User: How does the starting nanobody sit on its target, the cyanobacterial ribosomal RNA large subunit methyltransferase H?
Target: MQGVKARIIAVGKIKKKWIAAGVNEYLKRLPRMEIQEIKDTGKEKEAEKILAMLKQYDNLIVLSEDGEMFDSIELSQLLNQEMAQDVVFAIGGQDGVSETLKQSARRVLSLSRLTFPHELARLILVEQIYRAQTIINHQSYHR
Starting design: QVQLVESGGGLVQPGRSLRLSCAASGYTFKYAYLAWYRQAPGKQRELVASIFFLDRADYADSVKGRFTISRDNGKNTVYLQMNSLKPEDTAVYYCNVGRELYWGQGTQVTVSS

Co-folded model of the target and the binder:
Amino acid sequence: MQGVKARIIAVGKIKKKWIAAGVNEYLKRLPRMEIQEIKDTGKEKEAEKILAMLKQYDNLIVLSEDGEMFDSIELSQLLNQEMAQDVVFAIGGQDGVSETLKQSARRVLSLSRLTFPHELARLILVEQIYRAQTIINHQSYHR
Amino acid sequence: QVQLVESGGGLVQPGRSLRLSCAASGYTFKYAYLAWYRQAPGKQRELVASIFFLDRADYADSVKGRFTISRDNGKNTVYLQMNSLKPEDTAVYYCNVGRELYWGQGTQVTVSS
């Protein structure tokens, strides 16, 4: 079985070492994942940068607090159904994402009704992508 | 304030063609995810076609091969070319920006002999 293929474009660097370590541990198990960091330059400039990094067959999924809620099974279905196309997740910085970026997205999703610091949200997303991979591959991680 | 105005609907015989247009004011389509939806009487609104800002188009199975979505960013307009129209294509057609953010008023398409 092939691993999940996806990109994360995230605003800002991870400064907390324990979060960076956690992200790296999950990335070892996600050989077809990549994370691209961009500078925190304000949400309109960030949107322009993210959009410039996209290709025609990318499926842009923007993470925002006002997005649709989803569960781990739904995420696995989304990633499995779109395996022929590249999925790109975008995570904003401290100030969130612009309306321009949301308007470009195929989906705007929310990780939780709770608010998380952007670094923790990145770790949560990577863990959920790994969980989705285990669901697709019928592995015992998701219970 | 974003306004979307659809045009090009009408009454046509089966097998004929129509071209719908949706012009925007107060918003620039350059990066927008654009779509056409339709709603037949007594049915839920359904996605007909969508187009990514890099021009990848996706279509509902029921219209694939007959309908073509396109856009002209210079005119701030999205189009739906509808060929080989069938009675089941009868619906109000809606232009949409940002998946569900902005909607037009709709334009009626009626296909009947």

Reply: Everything here, structures and outcomes alike, is computed rather than measured in an assay. Numbering runs sequentially along each chain, without an antibody scheme.

In CDR1, Tyr27 hydrogen-bonds to target Gln103, Tyr31 rests on target Leu51 and Thr100, and Tyr33 pairs backbones with Gln103 while lying along Ser104 to Arg106. In CDR2, Phe52, Phe53, Leu54 and Arg56 cover target Leu51 and the stretch from Leu54 to Asn59. In CDR3, Arg99 forms a salt bridge with target Glu68, and Leu101 leans on Gln103.

User: What does A32G do in CDR1?

Reply: Predicted affinity falls sharply. Ala32 only grazes target Gln103 and Ser104, yet the glycine variant has no reliable pose. Contacts don't explain this, though glycine may loosen this version of the loop.

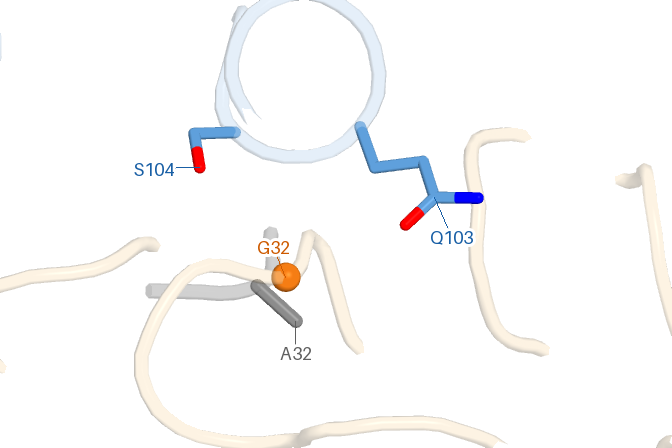
A32G beside target Gln103 and Ser104, with the old side chain gray, the new one orange and target residues blue. Dashes in these pictures mark polar contacts in a single prediction; the text goes by what most predictions agree on, which may be fewer bonds.

User: What about Y27F, A32D, F53W and Y102H together?

Reply: The variant scores far below the template, still the starting design, and cannot be placed with confidence. Tryptophan may crowd target Leu51 and Leu54, where Phe53 sits, and aspartate brings charge near Gln103, but no edit can be singled out.

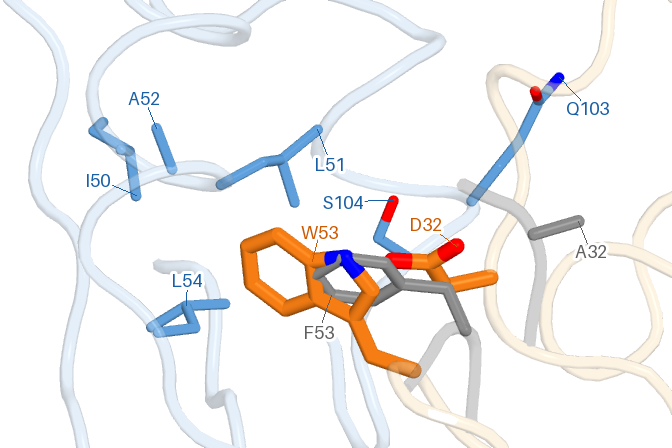
F53W and A32D overlaid on the template's pose, near target Leu51, Leu54, Gln103 and Ser104.

User: And Y31E, Y33F, L54I and L101P?

Reply: Predicted affinity is much lower, with no dependable pose. All these positions touch the target in the template. Replacing the Tyr31 ring with a charge beside target Leu51 is one plausible cost.

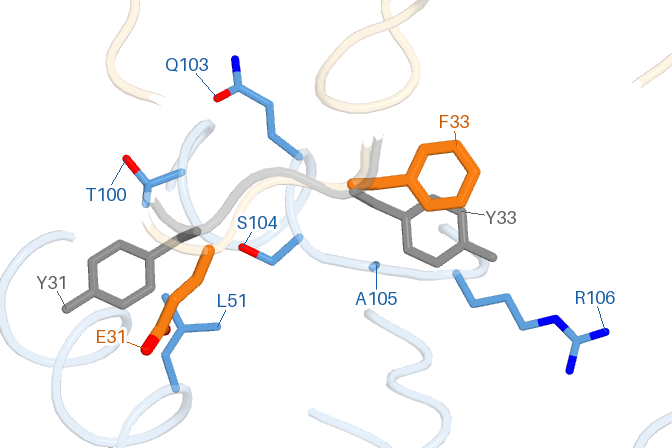
Y33F and Y31E overlaid on the template's pose, near target Leu51, Thr100 and Gln103 to Arg106.

User: How do Y27T, F53L, D55Y and R99E fare?

Reply: They are predicted to destabilize the complex greatly, leaving its arrangement uncertain. The variant gives up rings that meet target Gln103 and Leu51, and reverses the charge facing target Glu68. Any of these could matter.

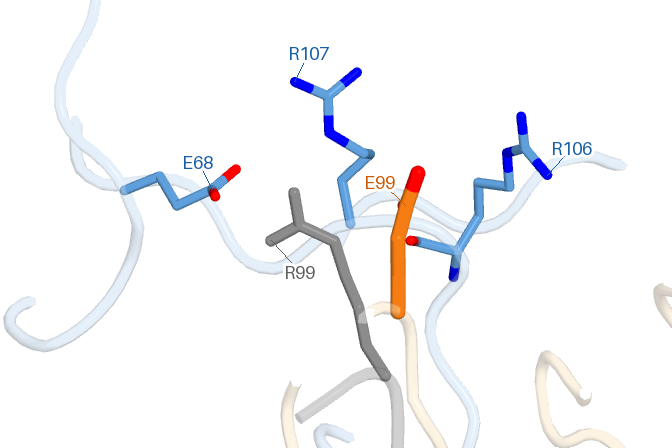
R99E with target Glu68, Arg106 and Arg107.

User: What happens with R99K in CDR3?

Reply: It is far inferior by the score. Arg99 pairs with target Glu68 and lies against the like-charged Arg107, while the lysine variant finds no convincing pose. Positive charge alone apparently does not preserve the arrangement.

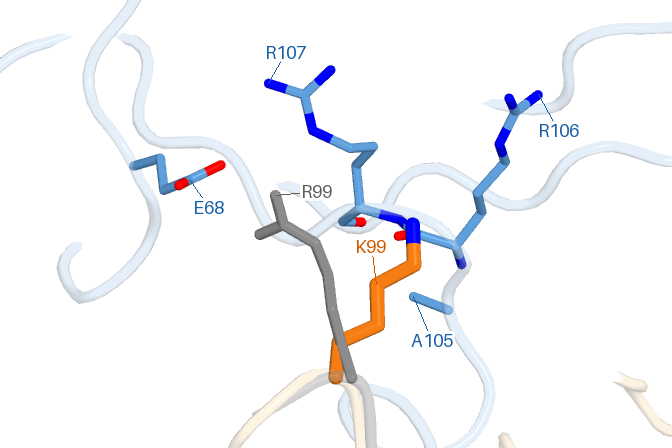
R99K overlaid on the template's pose, near target Glu68 and Ala105 to Arg107.

User: And next door, G98E?

Reply: Predicted affinity drops steeply, and the pose is unresolved. Gly98 just brushes target Gln103. Glutamate may lack room there, or disfavor a backbone shape that glycine allows.

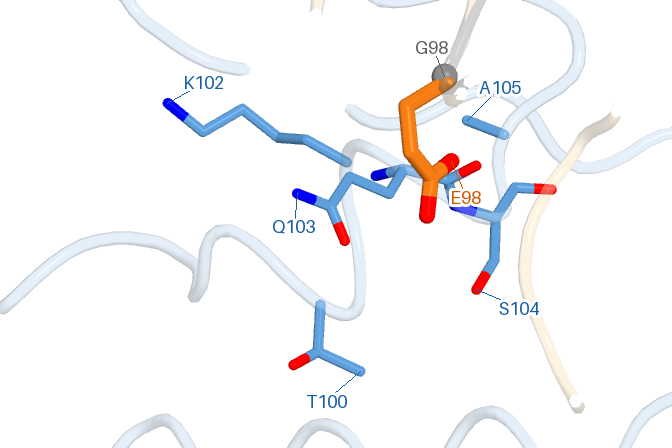
G98E overlaid on the template's pose, near target Thr100 and Lys102 to Ala105.

User: What does Y27F do alone?

Reply: Predicted affinity rises greatly, and this variant becomes the template. Removing the hydroxyl ends the hydrogen bond to target Gln103, and the ring now scarcely reaches that residue. The bond is evidently dispensable, but the contacts don't account for the gain.

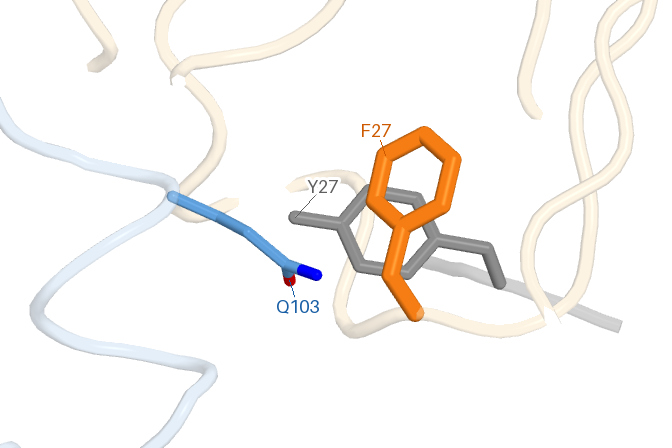
Y27F beside target Gln103.

User: How about R99P on that template?

Reply: It scores clearly above the template and is carried forward. In the Phe27 design, Arg99 has no lasting target contact, whereas Pro99 nestles against target Ala105, Arg106, Arg107 and Val108. Binder Leu101 also regains its contact with Gln103. A compact, uncharged ring probably suits this arginine-bearing stretch and may stiffen CDR3.

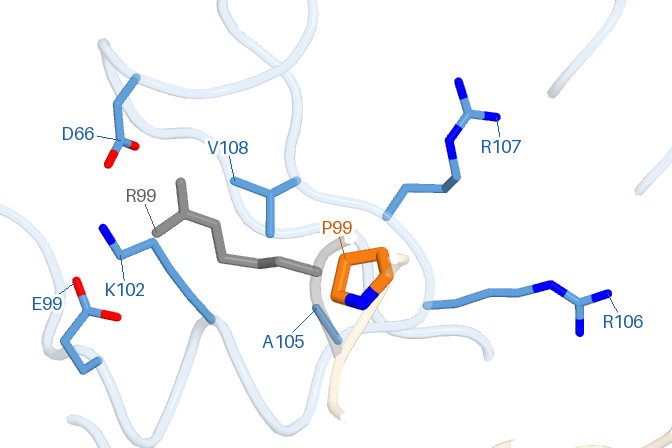
R99P with target Ala105, Arg106, Arg107 and Val108.

User: What does L54I do in CDR2?

Reply: Predicted affinity is far lower. Binder Leu54 lies against target Lys55 and Gln56, with a backbone hydrogen bond to the latter. Isoleucine keeps only the packing on Gln56. Binder Phe52 also loses Gln56, although Phe53 gains target Leu54. Branching closer to the backbone may shift the loop.

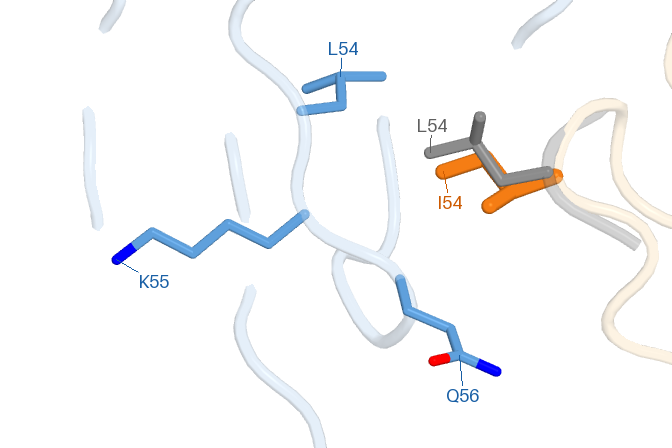
L54I with target Leu54, Lys55 and Gln56.

User: And Y33R, F52V, D55A and R56Q together?

Reply: This variant is much inferior by the score. Arg33 keeps the backbone pairing with target Gln103 and contact with Arg106, but loses Ser104 and Ala105. Val52 leaves target Gln56, and, like Ala55, only skims Arg106. Binder Arg56 hydrogen-bonds along target Gln56 to Asn59, whereas glutamine holds only Tyr57. The thinner interface probably costs, though the edits can't be separated.

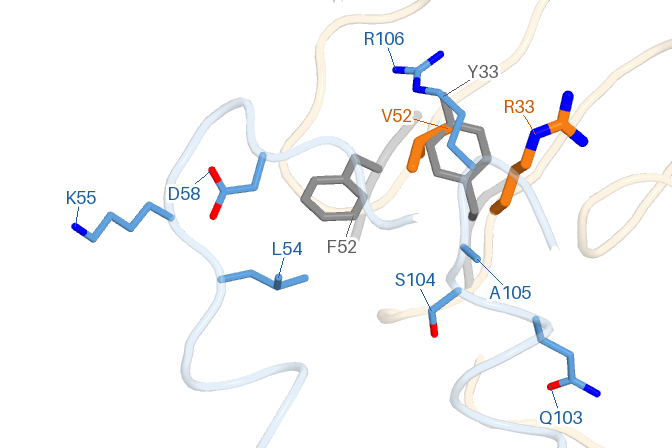
Y33R and F52V near target Leu54, Lys55, Asp58 and Gln103 to Arg106.

User: What about L101K in CDR3?

Reply: Predicted affinity is essentially unchanged, so the template stays. Leu101 rests on target Lys102 and Gln103, while lysine gives that up and sits near the like charge of Lys102. That packing seems to matter little.

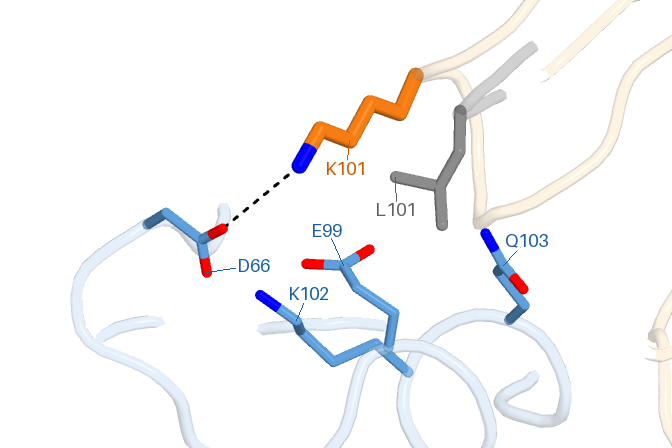
L101K near target Asp66, Glu99, Lys102 and Gln103.

User: How do T28R, Y31F, L54P and D55L fare?

Reply: They score far below the template, without a trustworthy pose. Thr28 and Asp55 are marginal contacts, but Tyr31 and binder Leu54 sit firmly on the target. Proline may distort the backbone that bonds to target Gln56, though it isn't tested alone.

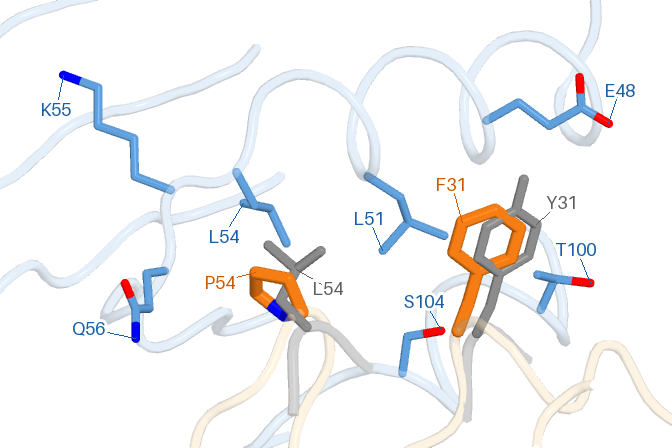
Y31F and L54P near target Leu51, Leu54 to Gln56, Thr100 and Ser104.

User: And Y31Q by itself?

Reply: Predicted affinity falls a long way. Glutamine keeps the contact with target Leu51 and the backbone hydrogen bond to Ser104, but loses Thr100. Binder Phe52 and Phe53 pick up target Leu54 without making up the loss. Tyrosine's broad side chain seems better at spanning the helices that carry Leu51 and Thr100.

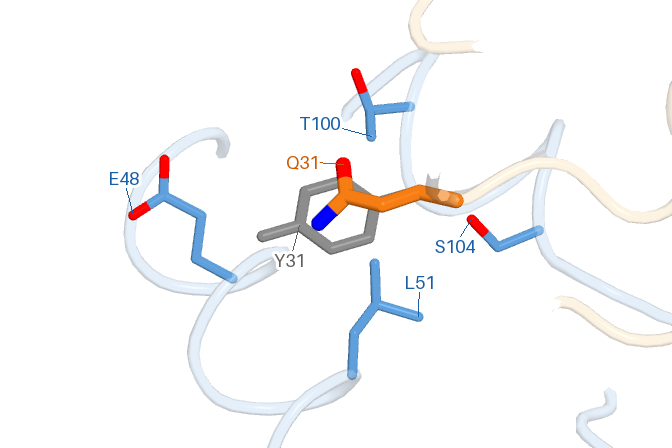
Y31Q with target Glu48, Leu51, Thr100 and Ser104.

User: What about Y31I, Y33N, L54D and Y102R?

Reply: The set is predicted to destabilize the complex severely, and no clear pose emerges. It removes the CDR1 rings lying on target Leu51, Thr100 and Ser104 to Arg106, and charges the position facing Lys55. Tyr102 is only peripheral. Individual costs remain unknown.

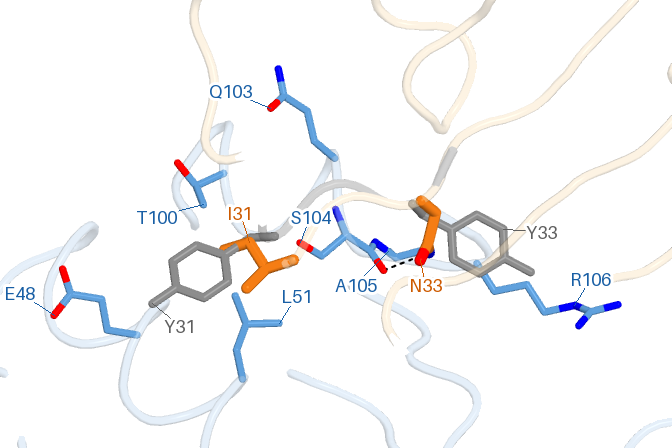
Y33N and Y31I near target Leu51, Thr100 and Gln103 to Arg106.

User: And A32G, F52N, D55G and L101K together?

Reply: The variant is plainly superior by the score and becomes the template. Asn52 replaces phenylalanine's packing on target Gln56 with a hydrogen bond to its backbone. Lys101 forms a salt bridge with target Glu99, though it is still near Lys102. Gly32 and Gly55 make only glancing contact. Binder Phe53 gains target Leu54, while binder Arg56 loses its bonds to the backbone of target Gln56 and Asp58 but escapes the like charge of Arg106.

The new polar pairings may help, but no edit earns the credit alone. On earlier templates, A32G scores far below and L101K about level, so context seems to matter.

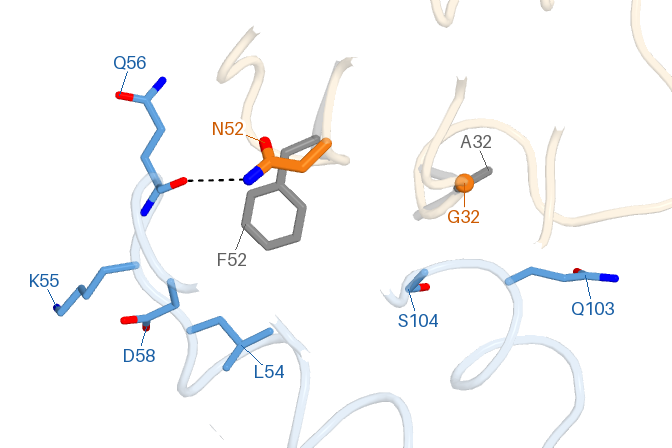
F52N and A32G near target Leu54 to Gln56, Asp58, Gln103 and Ser104.

User: Which design is best overall?

Reply: The one carrying Y27F, A32G, F52N, D55G, R99P and L101K. Its interface is modelled confidently, and its predicted affinity is far higher than at the start.
Final design: QVQLVESGGGLVQPGRSLRLSCAASGFTFKYGYLAWYRQAPGKQRELVASINFLGRADYADSVKGRFTISRDNGKNTVYLQMNSLKPEDTAVYYCNVGPEKYWGQGTQVTVSS

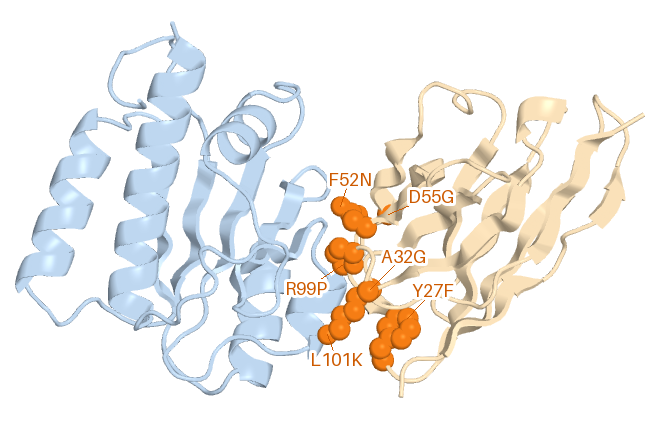
The whole final complex, target pale blue and binder pale orange, with side chains that differ from the start as orange spheres.

User: So what does this target want from a binder?

Reply: The predictions favor tyrosine at binder position 31, spanning target Leu51 and Thr100, and leucine at 54, against target Lys55 and Gln56. They prefer phenylalanine to tyrosine at 27, and compact proline at 99 against target Ala105 to Val108.

The rest of the modelled interface rests on the binder's aromatic Tyr33 along target Gln103 to Arg106, Phe53 on the target's leucines, and Arg56 along Tyr57, though none is tested alone. Polar Asn52 and positive Lys101, facing target Gln56 and Glu99, are favored as a package with Gly32 and Gly55.

The predictions argue against glutamine at binder position 31, isoleucine at 54 and, on the starting design, glutamate at 98, lysine at 99 or a lone glycine at 32. Every variant that replaces binder Tyr31 or Leu54 has much lower predicted affinity.